Scientist: The target is a sulfurtransferase TusA family protein from Ignisphaera aggregans.

Target sequence: MPLVLDLTGENVTCVEHPIVKVVKTLNEIQESEVVVIVSKDDIPSVKILEMIAEKMKFRITEVSEDNNVIKAKLVRETSK

Starting antibody Fv, numbered sequentially along each chain: VH: QVQLVQSGAEVKKPGASVKVSCKASGYTSTSSLIHWVRQAPGQGLEWMGETLALAGLETYNEKFKGKATMTRDTSTSTAYMELSSLRSEDTAVYYCTIWDGSEYELRYWGQGTLVTVSS VL: DIVMTQTPLSLSVTPGQPASISCRSSQSLLFLLGDNYLEWYLQKPGQSPKLLIYKASNRFSGVPDRFSGSGSGTGFTLKISRVEAEDVGVYYCFQYVKAPYTFGGGTKLEIK

Predicted complex (target, then binder):
Amino acid sequence: MPLVLDLTGENVTCVEHPIVKVVKTLNEIQESEVVVIVSKDDIPSVKILEMIAEKMKFRITEVSEDNNVIKAKLVRETSK
Amino acid sequence: QVQLVQSGAEVKKPGASVKVSCKASGYTSTSSLIHWVRQAPGQGLEWMGETLALAGLETYNEKFKGKATMTRDTSTSTAYMELSSLRSEDTAVYYCTIWDGSEYELRYWGQGTLVTVSS
Amino acid sequence: DIVMTQTPLSLSVTPGQPASISCRSSQSLLFLLGDNYLEWYLQKPGQSPKLLIYKASNRFSGVPDRFSGSGSGTGFTLKISRVEAEDVGVYYCFQYVKAPYTFGGGTKLEIK
């Protein structure tokens, strides 16, 4: 069952920028999969999410976007 | 409209360091990526690395790990690249370029900073 | 690393004639949304590079419509339908699918 990190709309806080929240969450979770949902106002491109994922040893396996939102499934890379 | 203004040309001796600055004006986005690209005299373009300051993330081209250190000061909208232990082969023009969240990666380029390393 | 191979290394073109520049990548440049993460840049003498084409086929704002990009996956082409004197410089393809991001070796365009 995938964990969902929804950083859009009423789920957004003023305490941390969504980029920081994604990095912290990926660093802290034990789950092998997480779905990240972000506003394009905060993270404007899948490319930024991909950079974050690679650094945190995750890979984006599915992505969709509309006018305002990116939704991406991140899967923890297997150890080598 | 974004403008990137880089620090002036530098002449250094082998073994010294240099810190090139790149100040963005007319635009400040904490989610932007800043890239550094070098061009040795008469040569092509070579990507050195990128930074995403808000996340504290950097990706270096392995060729430049240990040579280059990339930092940003978001309060002044300025990116820095420090080159250490300079050698003559580090002589090049160094460009900063910023991706501003658009669909194109290297949209805005600084004017370049010539670093000359000579004995 | 993704190797980007441009051909030809140089072109000499009569004004008003077409030009074509090829870029091949050692790996596919298709990314997660089906876009090709390939760009074309022109560096005029003494200037910083300037964006011409993004995502393989889209002209950047202000770029004349005589420039067109095509291709997908590993093979890409930049075409200039009628070369003008202002088109002189070095053309680079650039991939940003996978770090380290890499440029092609460049293609010098001259007017003969």

All the structures and outcomes here are model predictions, untested by experiment.

How would you classify the first design, heavy-chain Leu54Ile + Ser102Lys: affinity-enhancing, affinity-reducing or neutral?

Colleague: Affinity-enhancing, by prediction, so both changes carry forward. In CDR-H2, Leu54 rests against target His17 and Val20, and isoleucine adds Ile19, perhaps because its branching suits that largely hydrophobic patch. Heavy-chain Thr30 also gains a hydrogen bond to target His17. Position 102, in CDR-H3, has no lasting contact either way, but neither change is isolated.

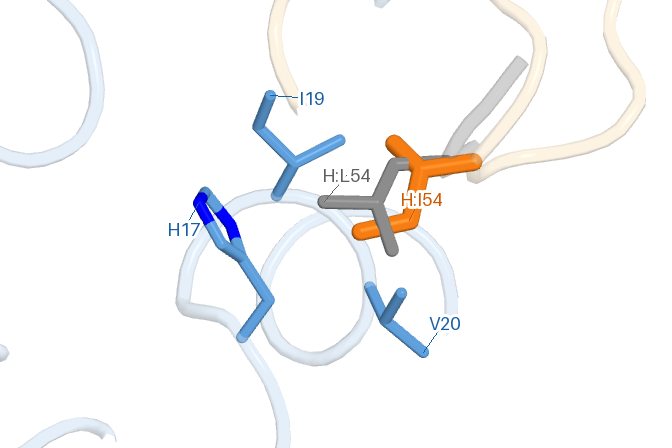
Heavy-chain Leu54Ile beside target His17, Ile19 and Val20, with the old side chain gray, the new one orange and target residues blue. Dashes in these pictures mark polar contacts in a single prediction; the discussion ignores those that don't recur across predictions.

Scientist: Would heavy-chain Thr30Pro bind any differently from the best design so far?

Colleague: Yes, more strongly in the prediction, and it is kept. This CDR-H1 position trades its hydrogen bond with target His17 for close packing against that residue. Proline may offer a good nonpolar surface while stiffening the loop.

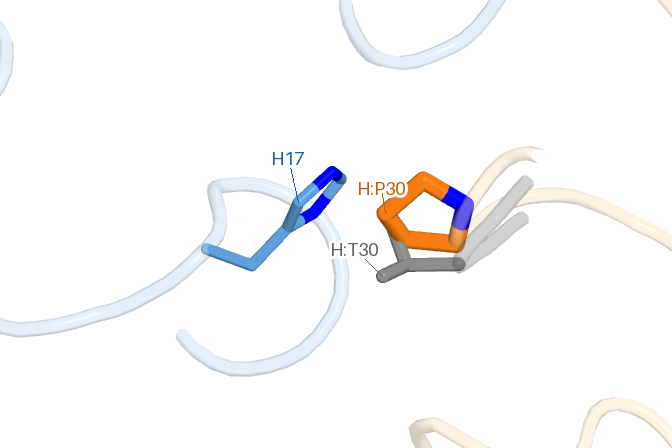
Heavy-chain Thr30Pro beside target His17.

Scientist: Does light-chain Tyr96His + Tyr101Leu retain, exceed or fall short of that binding?

Colleague: It is predicted to fall far short. Both CDR-L3 tyrosines engage target Lys47, Tyr96 through a backbone hydrogen bond and Tyr101 through hydrogen bonding and packing. The variant cannot be placed reliably on the target, so its contacts are unknown. Smaller side chains may dismantle the lysine's aromatic surroundings.

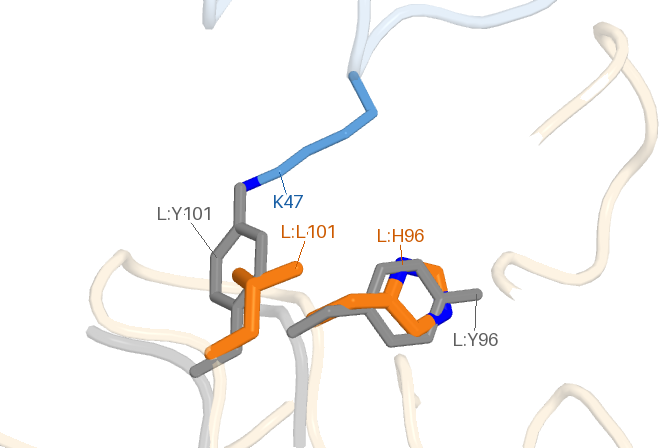
Light-chain Tyr96His + Tyr101Leu overlaid on the earlier design's pose, with target Lys47.

Scientist: With heavy-chain Ala55Lys + light-chain Ala99Thr, does the binder become less sticky?

Colleague: Yes, much less sticky, as modelled. Heavy-chain Ala55 in CDR-H2 grazes target Ile19 and Val23, whereas lysine finds no stable partner, and heavy-chain Leu57 loses target Ile52. Light-chain position 99, in CDR-L3, makes no consistent contact before or after.

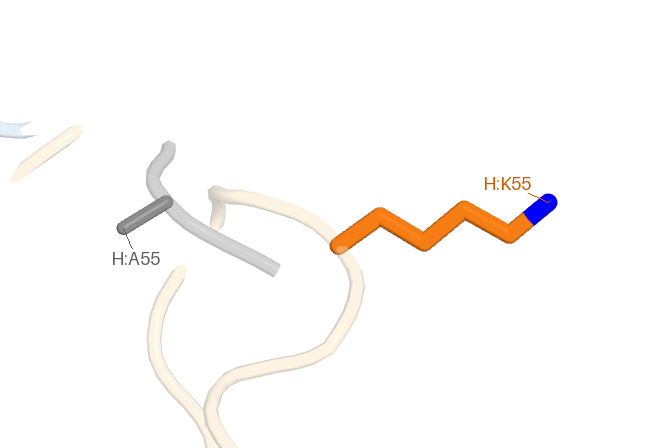
Heavy-chain Ala55Lys, with the old binder overlaid on the new pose and no target residue near enough to draw.

Scientist: How would you classify light-chain Ala99Thr alone?

Colleague: Predicted neutral, and it is not kept. Threonine only brushes target Glu54. That points to heavy-chain Ala55Lys as the previous design's problem, plausibly because a long, charged side chain fits poorly beside a hydrophobic patch.

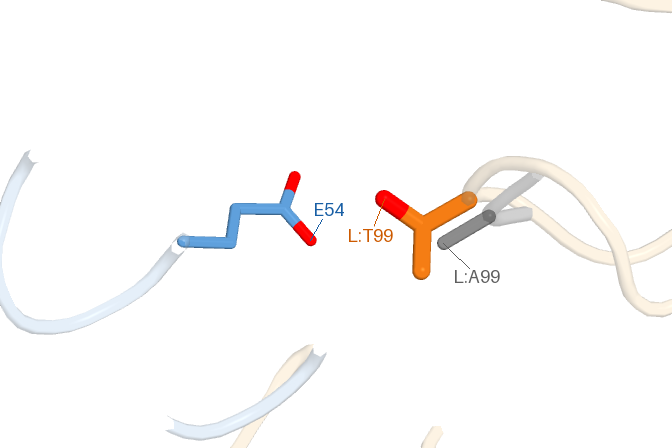
Light-chain Ala99Thr beside target Glu54.

Scientist: Would heavy-chain Glu58Ala alter binding?

Colleague: Yes, it is expected to weaken it. Glu58 in CDR-H2 has a backbone hydrogen bond to target Lys55, which alanine hardly reaches. That lysine instead pairs with heavy-chain Glu50 and Thr59. Heavy-chain Glu50 and Leu52 lose target Met51, though Trp99 picks it up, and heavy-chain Leu57 loses target Ile52. Alanine has the same backbone atoms, so the effect is probably indirect, through loop position or lost charge.

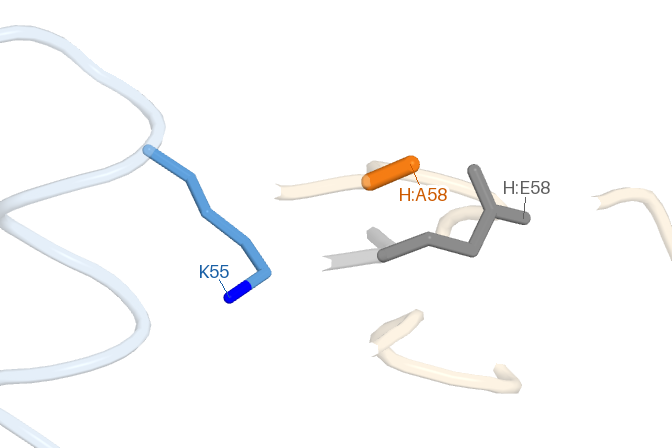
Heavy-chain Glu58Ala beside target Lys55.

Scientist: Does heavy-chain Leu52Ile + Lys102Arg retain, exceed or fall short of the best design so far?

Colleague: Its predicted binding falls short. Leu52 in CDR-H2 spans target Ile19, Met51 and Ile52, while isoleucine keeps only Ile52. Arginine leans more fully on target Pro44 than lysine does, but heavy-chain Ser31 loses that proline, and light-chain Tyr101 stops packing against target Lys47. Leucine's shape may matter here, though the changes are not separated.

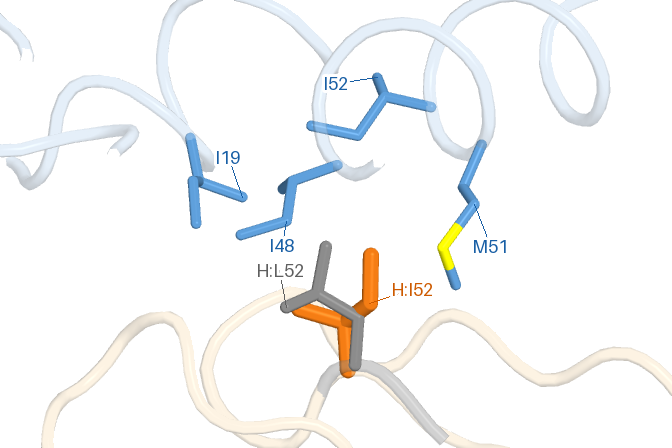
Heavy-chain Leu52Ile with target Ile19, Ile48, Met51 and Ile52.

Scientist: Is the binder less sticky with heavy-chain Ser31Val + light-chain Phe31Tyr?

Colleague: Yes, less sticky by prediction. In CDR-H1, valine extends serine's contact with target Pro44 to Ile19 and Ile48. In CDR-L1, phenylalanine lies against target Val46, Lys47 and Glu50, whereas tyrosine keeps only Glu50, adding a hydrogen bond to it. That bond may not repay the lost packing, although valine could also be responsible.

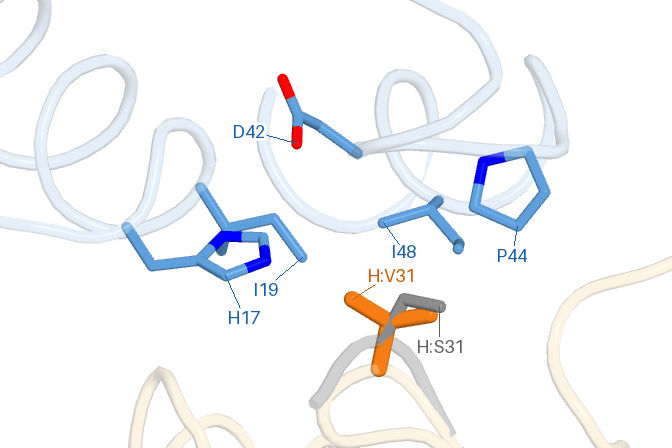
Heavy-chain Ser31Val with target His17, Ile19, Asp42, Pro44 and Ile48.

Scientist: Which class does heavy-chain Ser31Thr + Ile54Val belong in?

Colleague: Affinity-reducing, as computed. Threonine also adds target Ile19 and Ile48, and valine keeps isoleucine's contacts with target His17 and Ile19. However, heavy-chain Leu52 loses target Ile52, and heavy-chain Leu57 loses target Lys55. A branched residue at 31 might nudge the binder out of place, or the smaller valine might fill its space less well.

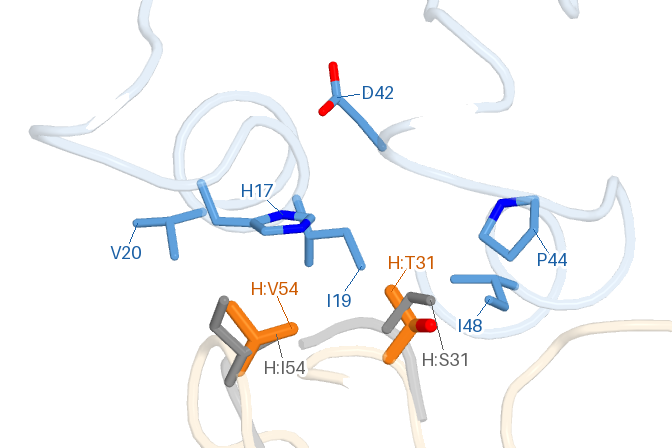
Heavy-chain Ser31Thr + Ile54Val with target His17, Ile19, Val20, Asp42, Pro44 and Ile48.

Scientist: Would heavy-chain Leu57Glu + Lys102Val bind any differently?

Colleague: Yes, more weakly in the model. Leu57 in CDR-H2 sits against target Ile52 and Lys55, while glutamate exchanges Ile52 for Val23. Valine loses lysine's faint contact with target Pro44. Heavy-chain Glu50 gains a salt bridge to target Lys55, but it and Leu52 leave target Met51, and heavy-chain Glu58 loses its hydrogen bond. Placing a charge among hydrophobic residues may be costly.

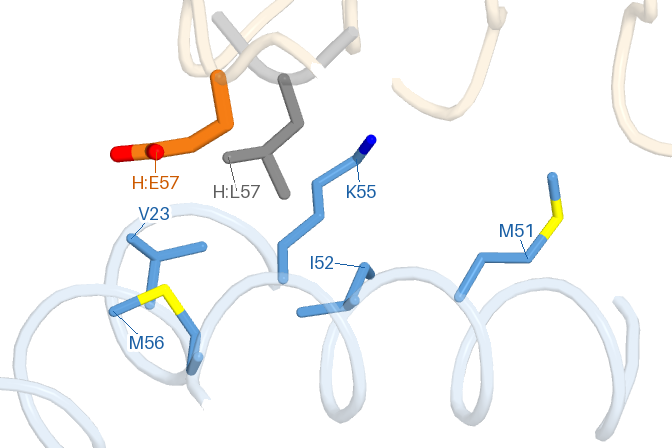
Heavy-chain Leu57Glu with target Val23, Met51, Ile52, Lys55 and Met56.

Scientist: Does heavy-chain Leu57Gln retain, exceed or fall short of the best design so far?

Colleague: It falls well short in predicted binding. Glutamine likewise swaps target Ile52 for Val23, with much the same rearrangement around target Met51 and Lys55. This single, uncharged change suggests that polarity itself is unwelcome here. The contacts do not explain why it fares worse than the glutamate design.

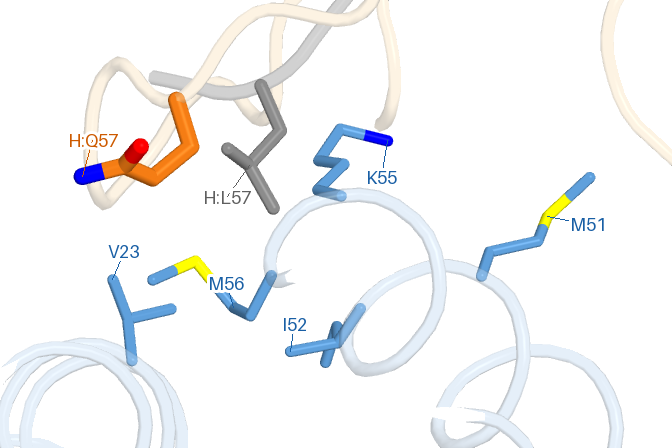
Heavy-chain Leu57Gln with target Val23, Met51, Ile52, Lys55 and Met56.

Scientist: Does heavy-chain Ala53Leu + Lys102Asp make the binder less sticky?

Colleague: Yes, it is predicted to. Position 53 in CDR-H2 has no persistent target contact with either residue. Aspartate gives up the light touch on target Pro44, while heavy-chain Trp99 gains target Ile48. These small differences leave the decline largely unexplained.

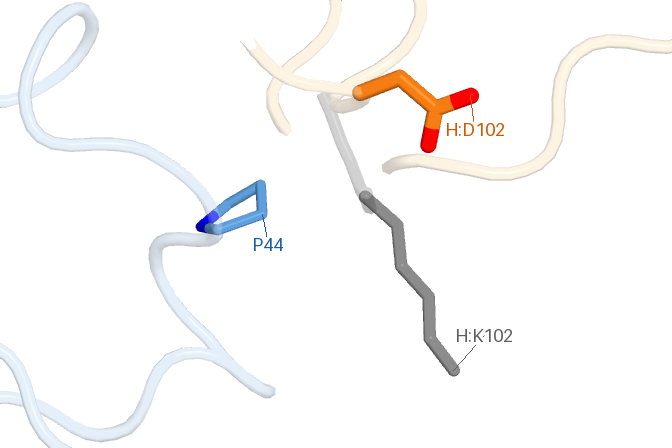
Heavy-chain Lys102Asp with target Pro44.

Scientist: How would you classify heavy-chain Leu52Gln + Leu57Asn?

Colleague: Strongly affinity-reducing, by prediction. Together these leucines cover target Ile19, Met51, Ile52 and Lys55. With amides in their place, no dependable binding arrangement emerges. This is consistent with CDR-H2 needing a hydrophobic face against the target's helices.

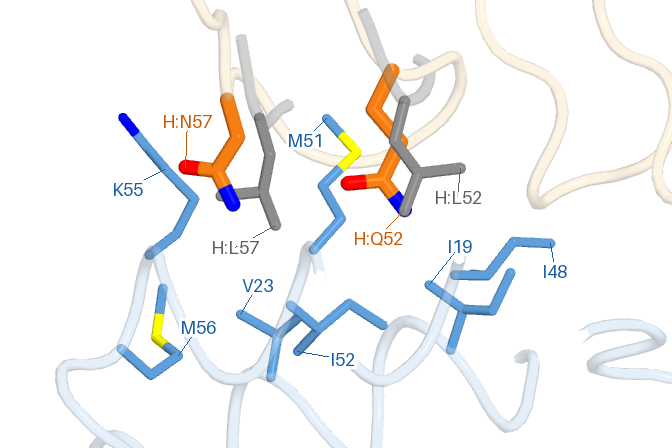
Heavy-chain Leu52Gln + Leu57Asn overlaid on the earlier design's pose, with target Ile19, Val23, Ile48, Met51, Ile52, Lys55 and Met56.

Scientist: Would heavy-chain Leu33Phe + light-chain Leu33Asn bind differently?

Colleague: Yes, it is expected to bind more strongly, and it becomes the best design so far. In CDR-H1, leucine contacts only target Met51, while the larger phenylalanine reaches Ile48 and Lys55 too. Heavy-chain Glu50 moves from target Met51 to a salt bridge with Lys55, and heavy-chain Leu52 leaves target Met51 and Ile52 for that lysine. In CDR-L1, leucine rests on target Val63 and Glu65, whereas asparagine only skims them and Val46.

The broad aromatic ring is a plausible source of the gain, but it is not isolated. The salt bridge also appears in designs predicted to be weaker, so it cannot be the whole explanation.

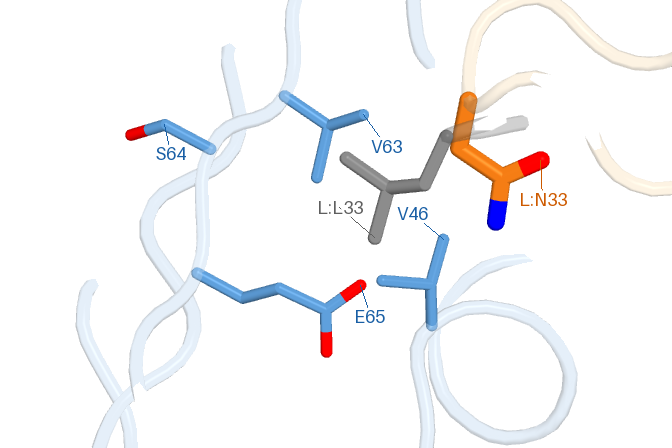
Light-chain Leu33Asn with target Val46, Val63, Ser64 and Glu65.

Scientist: Does heavy-chain Thr59Ser + light-chain Tyr96Asn retain, exceed or fall short of that binding?

Colleague: It falls short, as modelled. Thr59 in CDR-H2 now hydrogen-bonds to target Lys55, which serine scarcely contacts. Asparagine preserves the backbone hydrogen bond to target Lys47 but loses tyrosine's packing against it. Heavy-chain Leu52 returns from target Lys55 to Ile52, and light-chain Leu32 loses target Val63. A looser hold on either lysine could account for the drop.

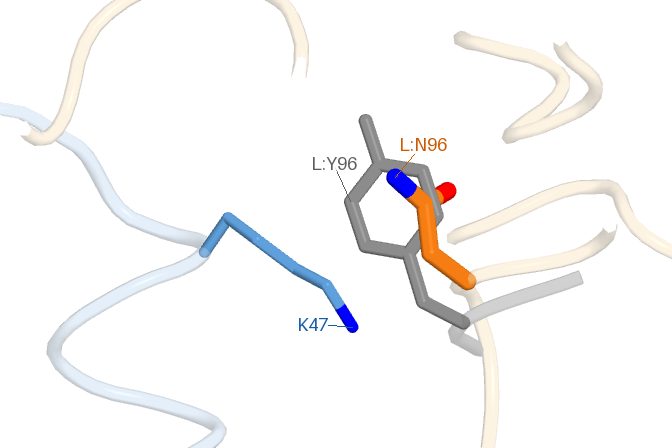
Light-chain Tyr96Asn beside target Lys47.

Scientist: With light-chain Tyr37Arg + Tyr96Trp, is the binder less sticky?

Colleague: Yes, less sticky in the prediction. Tyr37 in CDR-L1 lies against target Lys47, while arginine forms a salt bridge with target Glu50 instead. Tryptophan still contacts Lys47 but lacks the backbone hydrogen bond. The binder shifts on the target, so heavy-chain Phe33 and Glu50 turn from target Lys55 to Lys47, and heavy-chain Pro30 loses target His17. The new charge pairs apparently do not make up for the disturbed fit.

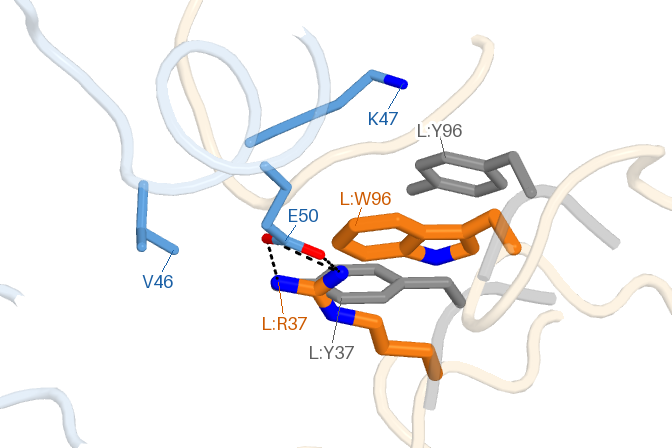
Light-chain Tyr37Arg + Tyr96Trp with target Val46, Lys47 and Glu50.

Scientist: Which design is best overall?

Colleague: The one carrying heavy-chain Thr30Pro + Leu33Phe + Leu54Ile + Ser102Lys + light-chain Leu33Asn. It is predicted to bind far better than the starting design, with a confidently modelled interface.

Final sequence: VH: QVQLVQSGAEVKKPGASVKVSCKASGYTSPSSFIHWVRQAPGQGLEWMGETLAIAGLETYNEKFKGKATMTRDTSTSTAYMELSSLRSEDTAVYYCTIWDGKEYELRYWGQGTLVTVSS VL: DIVMTQTPLSLSVTPGQPASISCRSSQSLLFLNGDNYLEWYLQKPGQSPKLLIYKASNRFSGVPDRFSGSGSGTGFTLKISRVEAEDVGVYYCFQYVKAPYTFGGGTKLEIK

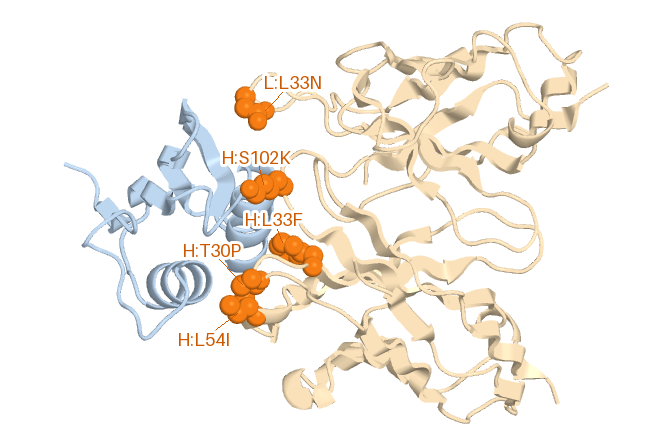
The final complex, with the target pale blue, the binder pale orange and side chains that differ from the start as orange spheres.

Scientist: What does this target want from a binder?

Colleague: The predictions favor nonpolar heavy-chain surfaces against the target's helices and neighboring loops. Pro30 and Ile54 cover the patch around target His17, Ile19 and Val20, while Phe33 spans target Ile48, Met51 and Lys55, with Trp99 also on Met51. Heavy-chain positions 52 and 57 do best as leucines, which end up against target Lys55 and Val23 respectively. Heavy-chain Glu50 and Thr59 give target Lys55 its polar partners, and Glu58 is worth keeping.

In the light chain, they favor tyrosines at 37 and 96 around target Lys47, and at 101, which finally lies against target Met51. Light-chain Phe31 covers target Val46 and Glu50, and Leu32 meets the target strand at Ile60, Thr61 and Val63.

The clearest things to avoid are a polar residue at heavy-chain 57, a long, charged one at heavy-chain 55, and removal of glutamate at heavy-chain 58. Replacing those light-chain tyrosines or enlarging heavy-chain Ser31 also looks unfavorable, though that evidence comes from paired changes. An extra hydrogen bond or salt bridge is no assurance of stronger predicted binding when the surrounding packing suffers.